User: How can a nanobody grip a surface where hydrophobic helix faces lie among charged side chains, which are costly to take out of water without a partner? The target is an ATP-cone domain-containing protein from the Parcubacteria group.

Target sequence: MATQVIKKDGSKQPFDAEKIKRAIQGAAQEAGLPEDKASQVATQVSSVVVAQADAQEEIATSEIQSMILAELDKVEPSVSAAWRAYEASKS

Starting nanobody: QLQLVESGGGLVQAGGSMRLSCAASGSSFNGGQGWHRQAPGKQRELVAAIMFRFPFYDDSVKGRFTISRDNTKNTVYLQMNSLKVEDTAVYYCARNEDFFDLEEYWGQGTQVTVSS

A model of the two together, with the target as the first chain:
Amino acid sequence: MATQVIKKDGSKQPFDAEKIKRAIQGAAQEAGLPEDKASQVATQVSSVVVAQADAQEEIATSEIQSMILAELDKVEPSVSAAWRAYEASKS
Amino acid sequence: QLQLVESGGGLVQAGGSMRLSCAASGSSFNGGQGWHRQAPGKQRELVAAIMFRFPFYDDSVKGRFTISRDNTKNTVYLQMNSLKVEDTAVYYCARNEDFFDLEEYWGQGTQVTVSS
């Protein structure tokens, strides 16, 4: 059974691991990492997050973001900082 | 509520260029934005996306297609150059409120036909 993502409005969607990877790579490049390093970070972090999410039948989008940020805090703190800054500026 | 309208498709000769537009009403560019395409008998595939402020491309279109956005018009563009017959498809714009789930909002699609 595929893991379901629970959206902020309570609706559910299938889990998209490739979108998680692309989001992490985007944040890494915004933080100034060169493309090859950004791709490495995205692959490393997304694989950890996907494995954690796959252990659950349902997972909230807020929990996915928390997992991403927690792993980035460990391996590339500049990227998690850029992600948090983007979220704070989002309108 | 968010509505997406594609425009700019049509018939073009191989080697030609075309620009697609996706105008959004209702909300700003906060989630992932992108272009997908579906050729007859095939599954819909990602062509290009913007994550944060950085663009991503499928390998089949790298160097030929450019995604861009104009926040003042709430519009996302796909500039397609050096078009090939294999690029023939219905092109859909898509957008999410979040970065890491399936696309929530889709346009109606615009046909792009590349003749040899």

Expert: It has to match shape and charge together. All structures here are computed rather than measured, and each outcome comes from comparing how predicted interfaces score. Mutations are always in the binder, and numbering runs sequentially along each chain, without an antibody scheme.

User: What does Asn30Ile + Met51Leu + Phe56Glu do, in CDR1 and CDR2?

Expert: The score is about level, so the start remains the running best. Position 30 keeps its backbone hydrogen bond to target Tyr86, while Leu51 touches target Ala23 but no longer Arg22. Glu56 trades packing on target Gln25 and Gly26 for a salt bridge to Arg22. The pose shifts, and gains and losses may cancel.

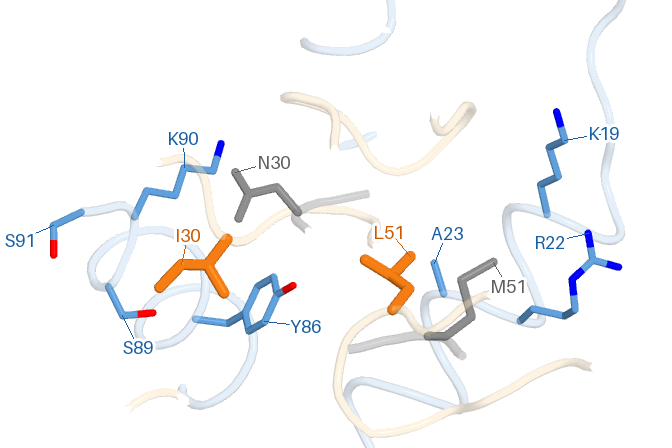
Asn30Ile + Met51Leu near target Arg22, Ala23, Tyr86 and Lys90, with old side chains gray, new ones orange and target residues blue. The close-ups each come from a single predicted structure, whose polar contacts are dashed; the text goes by what most predictions agree on, which may be fewer bonds.

User: And Phe100Leu, in CDR3?

Expert: Predicted affinity is essentially unchanged, and the mutation is not kept. Phe100 lies against target Ile20, Thr61, Ile64, Gln65 and Trp83. Leucine gives up Thr61 and Trp83 but reaches Ile68, which may compensate.

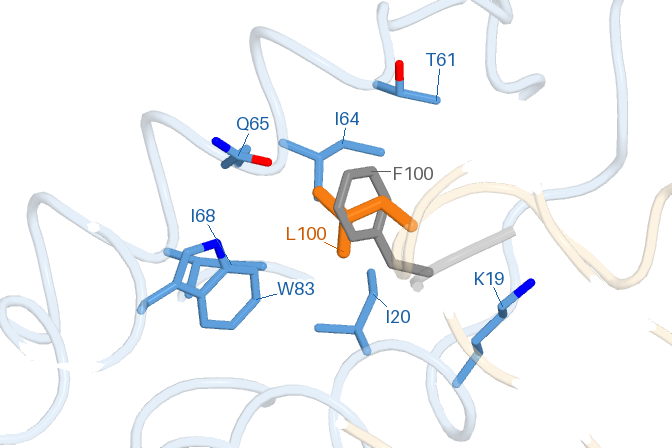
Phe100Leu among target Ile20, Thr61, Ile64, Ile68 and Trp83.

User: What about Phe54Tyr + Phe56Glu + Leu102Thr, across CDR2 and CDR3?

Expert: The modelled interface improves, making this the running best. In a shifted pose, Tyr54 extends from target Gln29 to Gln25 and Gly26, which Phe56 vacates as Glu56 pairs with target Arg22. Thr102 keeps the backbone bond to target Gln13 and hydrogen-bonds to the Pro14 backbone, as leucine's side chain cannot. No single mutation can take the credit.

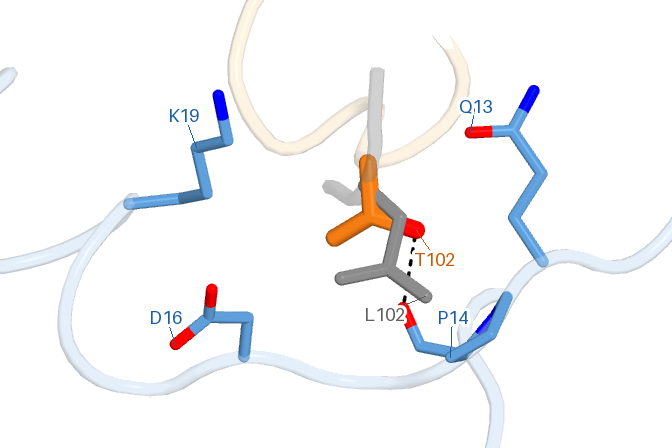
Leu102Thr beside target Gln13, Pro14, Asp16 and Lys19.

User: How does Met51Ile fare in CDR2?

Expert: It is superior by the score and is carried forward. Both side chains touch target Arg22 and Ala23, while binder Phe52 and Arg53 gain packing against target Glu30. The stiffer, branched isoleucine may settle the loop against the helix.

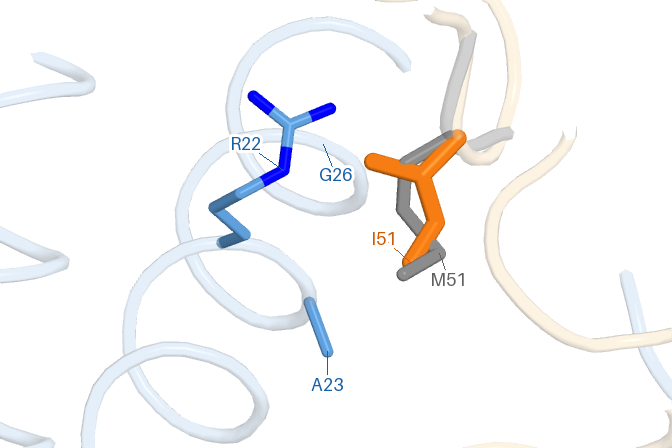
Met51Ile beside target Arg22, Ala23 and Gly26.

User: What happens with Phe29Gly, in CDR1?

Expert: Predicted affinity is lower, so Phe29 stays. Its backbone hydrogen bond to target Lys90 disappears, as do the salt bridges from binder Glu97 and Asp101 to target Lys7. Glycine's flexibility may unsettle more than its own loop.

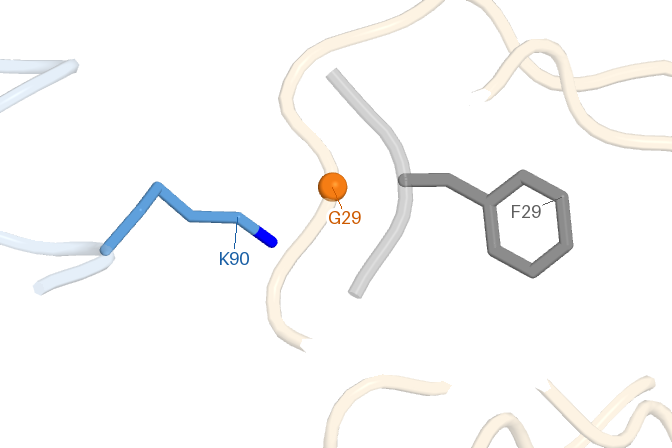
Phe29Gly near target Lys90.

User: And Arg53Ala, in CDR2?

Expert: This brings a predicted gain and joins the running best. Arginine's salt bridge to target Glu30 goes, but Ala53 lies against Gln29 and Glu30 and bonds to them through its backbone. Binder framework residue Arg69 takes over the salt bridge. A small side chain may let the loop sit closer.

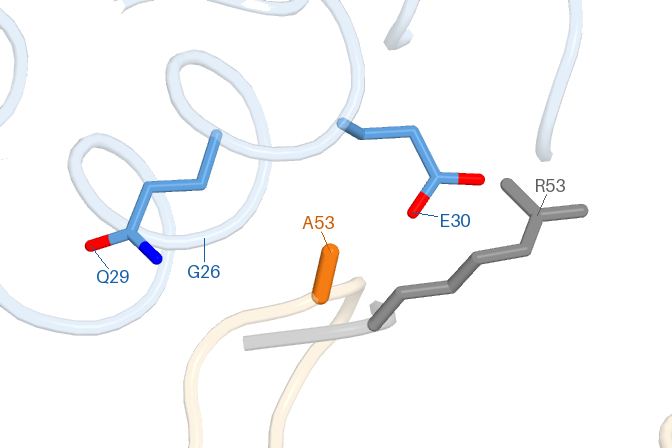
Arg53Ala beside target Gly26, Gln29 and Glu30.

User: What comes of Glu97Asp + Phe100Leu + Asp101Trp, all in CDR3?

Expert: The modelled interface deteriorates sharply, and the design is dropped. Positions 97 and 101 lose their salt bridges to target Lys7, and Leu100 touches only target Lys19 and Ile20. Trp101 packs widely, but the pose shifts and binder Ile51 leaves the helix. Added bulk apparently cannot make up for these losses.

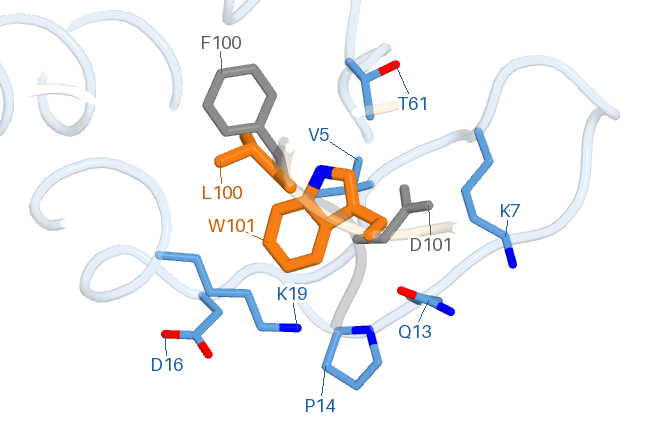
Phe100Leu + Asp101Trp near target Val5, Lys7, Lys19 and Thr61.

User: What does Phe100Leu alone do on this running best?

Expert: It is inferior by the score, so Phe100 stays. Leucine loses target Trp83, and binder Asp101 slips off target Gln13. Here phenylalanine already reaches target Ile68, so leucine offers no new packing in exchange, which may be why the same mutation is neutral on the starting design.

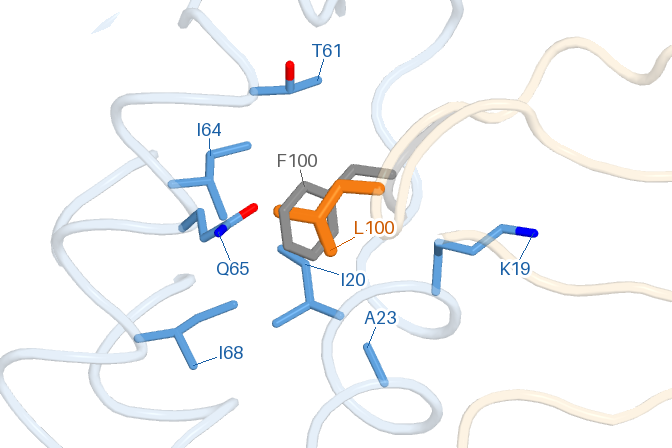
Phe100Leu among target Ile20, Thr61, Ile64, Gln65 and Ile68.

User: How about Asn30Leu + Thr102Asn, in CDR1 and CDR3?

Expert: The predicted loss is large, and neither is kept. Leu30 gains a backbone bond to target Tyr86, but Asn102 only grazes the target, without threonine's bonds to Gln13 and Pro14 or its packing on Asp16 and Lys19. That suggests position 102 is responsible, though it is not isolated.

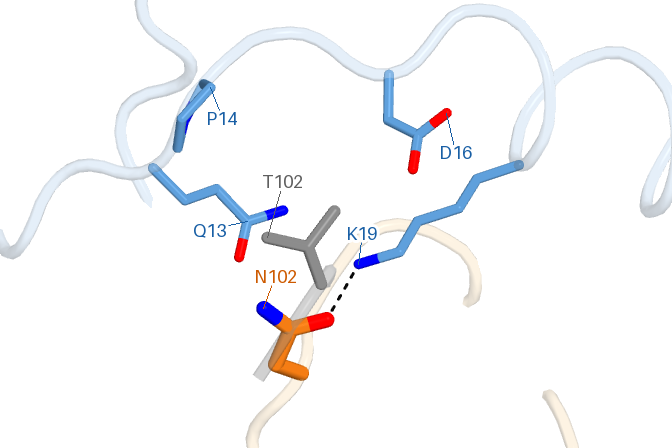
Thr102Asn near target Gln13, Pro14, Asp16 and Lys19.

User: And Ile51Phe + Tyr54Lys + Glu103Ser, in CDR2 and CDR3?

Expert: This design is far inferior by the score and is set aside. In the running best, Ile51 and Tyr54 rest on the target helix around Arg22, and Glu103 holds target Gln13. The mutant cannot be placed reliably, so crowding by Phe51 or repulsion between Lys54 and target Arg22 remains conjecture.

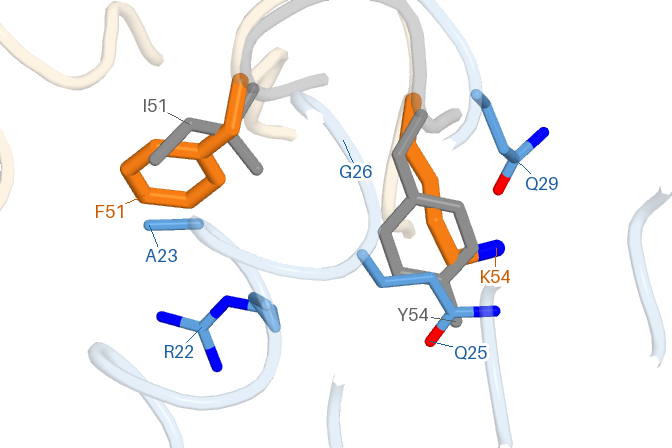
Ile51Phe + Tyr54Lys with target Arg22, Ala23, Gln25 and Gln29.

User: What does Gly32Glu + Asp98Glu do, in CDR1 and CDR3?

Expert: Predicted affinity is higher, and both enter the running best. Neither old residue has a lasting target contact. Glu32 now forms salt bridges with target Lys19 and Arg22, while Glu98 lies along target Lys7 and Lys8 and hydrogen-bonds to Thr61 and the Lys8 backbone. Glutamate's reach seems to suit this basic region, though the contributions cannot be separated.

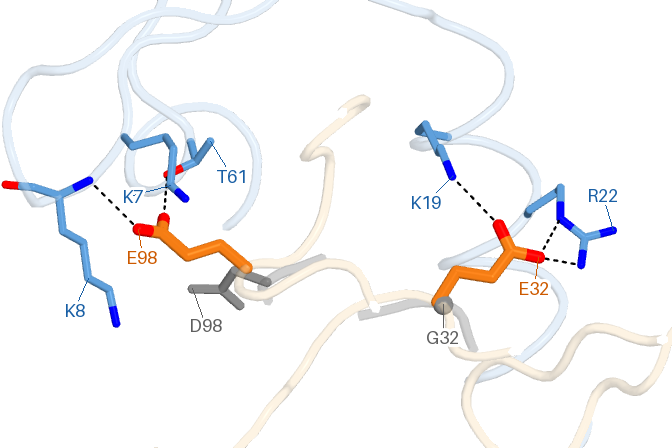
Gly32Glu + Asp98Glu near target Lys7, Lys8, Lys19, Arg22 and Thr61.

User: What about Glu56Asp + Glu103Tyr, in CDR2 and CDR3?

Expert: A large predicted loss follows, leaving the running best unchanged. Asp56 still touches target Arg22 but lacks the salt bridge, plausibly because it is shorter. Tyr103 gives up the backbone bond and packing at target Gln13 and merely brushes Lys19. Either mutation could be costly.

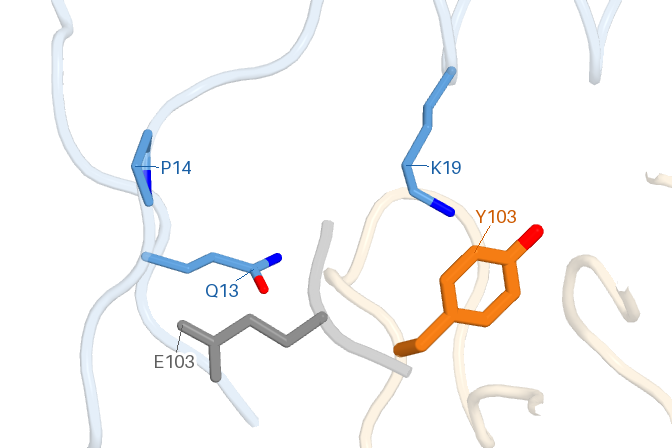
Glu103Tyr near target Gln13, Pro14 and Lys19.

User: And Tyr54Arg + Glu98Asp + Phe100Leu, in the same loops?

Expert: The modelled interface deteriorates, so none is retained. Arg54 bonds to target Gln29 and pairs with Glu35, but covers less of the helix than tyrosine. Asp98 loses glutamate's hydrogen bonds and sits near the like-charged target Glu87, while Leu100 misses target Trp83. These costs appear to outweigh the new pairing.

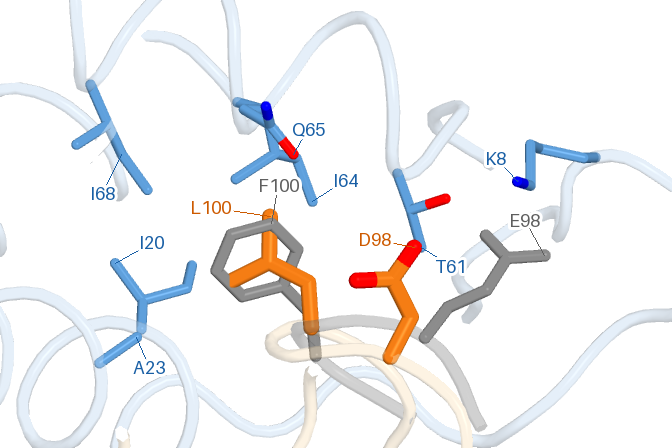
Glu98Asp + Phe100Leu near target Lys8, Ile20, Thr61 and Ile64.

User: How does Phe52Tyr + Phe100Gln + Thr102Val fare, again in CDR2 and CDR3?

Expert: Predicted affinity is much lower, and the design is discarded. Phe52 normally nestles among target Ala23, Gly26, Ala27, Glu30, Trp83 and Tyr86. No dependable pose emerges to show the new contacts. Chemically, the mutations add polarity at hydrophobic sites and remove the hydroxyl that bonds to target Pro14, and any of that could matter.

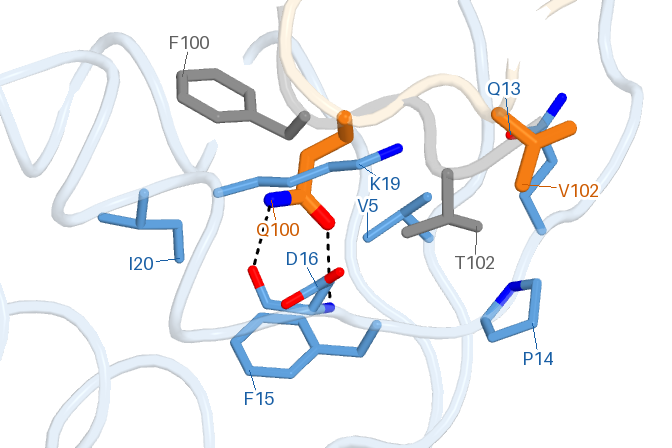
Phe100Gln + Thr102Val with target Gln13, Pro14, Lys19 and Ile20.

User: What happens with Tyr54Thr, in CDR2?

Expert: It is far inferior by the score, so Tyr54 stays. Threonine hydrogen-bonds to the backbone of target Gly26 but leaves Arg22 and Gln25, and binder Phe52 and Ala53 also lose packing. The broad ring probably both covers the helix and supports its neighbours.

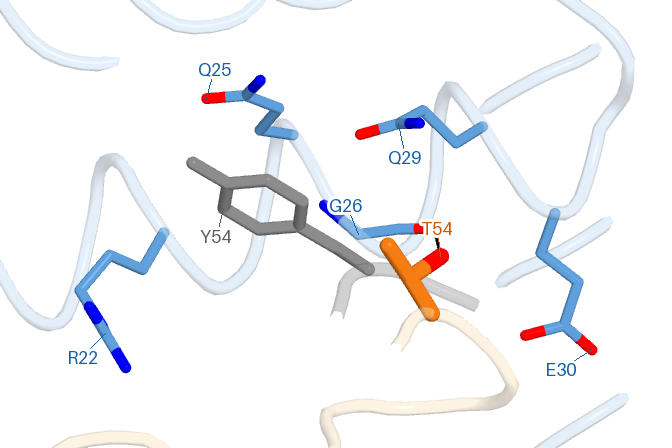
Tyr54Thr beside target Arg22, Gln25, Gly26 and Gln29.

User: What does Phe100Leu do with binder Glu32 and Glu98 in place?

Expert: It gives a predicted loss and is not adopted. Leucine moves toward target Val5, Gln13 and Lys19, away from Gln65, Ile68 and Trp83. Binder Glu32 and Asn96 lose their bonds to target Lys19, and new contacts from binder Asn30 apparently do not compensate.

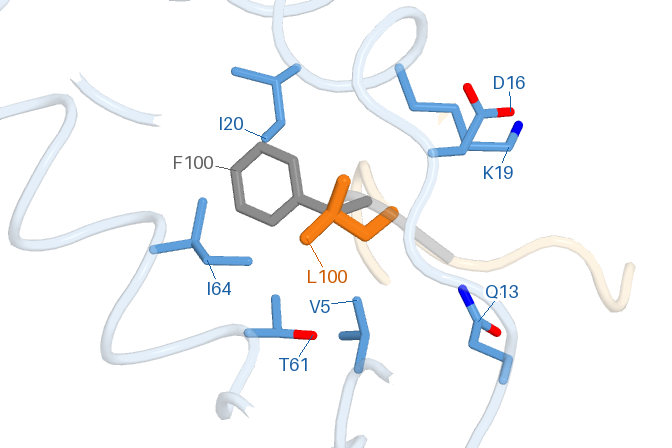
Phe100Leu near target Val5, Gln13, Lys19, Ile20 and Ile64.

User: And Phe100Asp?

Expert: The modelled interface deteriorates greatly, and Phe100 remains. Aspartate bonds to target Thr61 and, through its backbone, Gln13, but abandons Ile20, Ile64, Gln65, Ile68 and Trp83. Binder Glu97 and Glu98 also let go of target Lys7. A short, charged side chain seems poorly suited to this hydrophobic pocket.

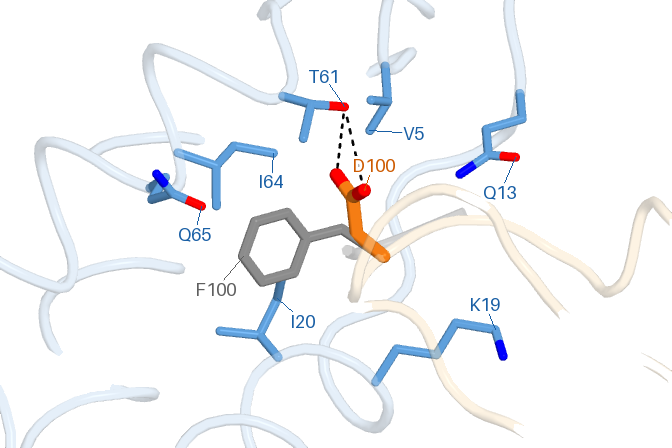
Phe100Asp near target Gln13, Ile20, Thr61 and Ile64.

User: How about Glu98Tyr, in CDR3?

Expert: Predicted affinity is far lower, so Glu98 is kept. Tyrosine still touches target Lys8 but loses Lys7 and the hydrogen bonds to Thr61 and the Lys8 backbone. A bulky neutral ring presumably cannot stand in for a flexible carboxylate between these lysines.

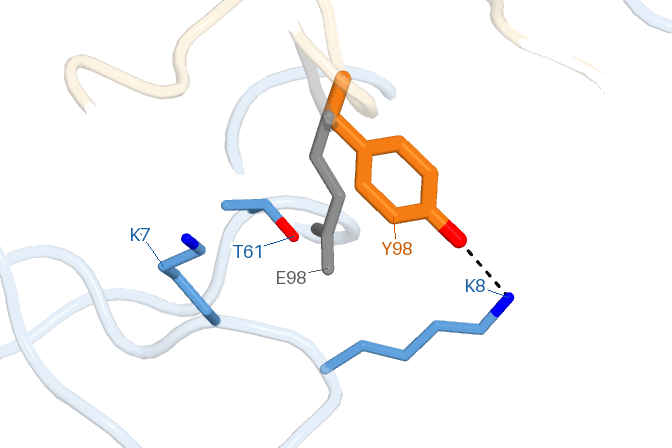
Glu98Tyr beside target Lys7, Lys8 and Thr61.

User: Which design is best overall?

Expert: The one carrying Gly32Glu + Met51Ile + Arg53Ala + Phe54Tyr + Phe56Glu + Asp98Glu + Leu102Thr. It is far superior to the start by the score, and its interface is predicted with confidence.

Final sequence: QLQLVESGGGLVQAGGSMRLSCAASGSSFNGEQGWHRQAPGKQRELVAAIIFAYPEYDDSVKGRFTISRDNTKNTVYLQMNSLKVEDTAVYYCARNEEFFDTEEYWGQGTQVTVSS

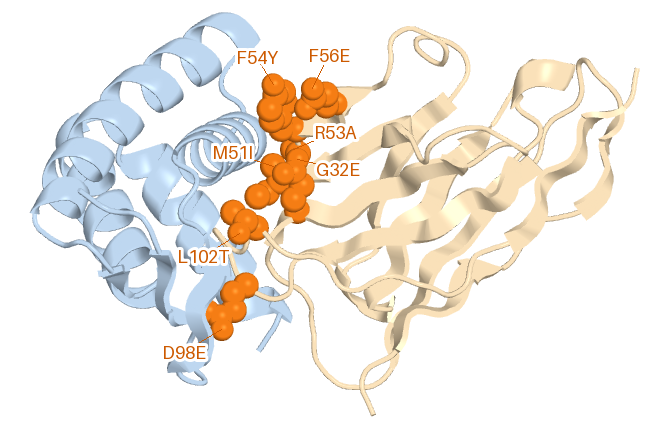
The whole final complex, with the target pale blue, the binder pale orange and side chains that differ from the start as orange spheres.

User: What does this target want from a binder?

Expert: The predictions favor aromatic packing bordered by acidic side chains. Binder Phe100 fills the pocket around target Ile20, Ile64, Ile68 and Trp83, while binder Phe52 and Phe99 meet target Trp83 and Tyr86, although neither of those rings is varied alone. Along the target helix from Arg22 to Glu30, the preference is for branched Ile51, small Ala53 and a broad ring at 54.

Around that core, binder Glu32 and Glu56 pair with target Arg22, with Glu32 also reaching target Lys19, and binder Glu97, Glu98 and Asp101 gather at target Lys7. Binder Thr102 and Glu103 hydrogen-bond along the target strand at Gln13 and Pro14. Much of the support for these polar choices comes from combined mutations.

The predictions disfavor glycine at 29, threonine at 54, tyrosine at 98 and aspartate at 100, where even leucine is neutral at best. Combinations that shorten the interface glutamates or replace Thr102 or Glu103 also score lower. A new hydrogen bond or salt bridge generally seems a poor trade here when it costs the aromatic packing.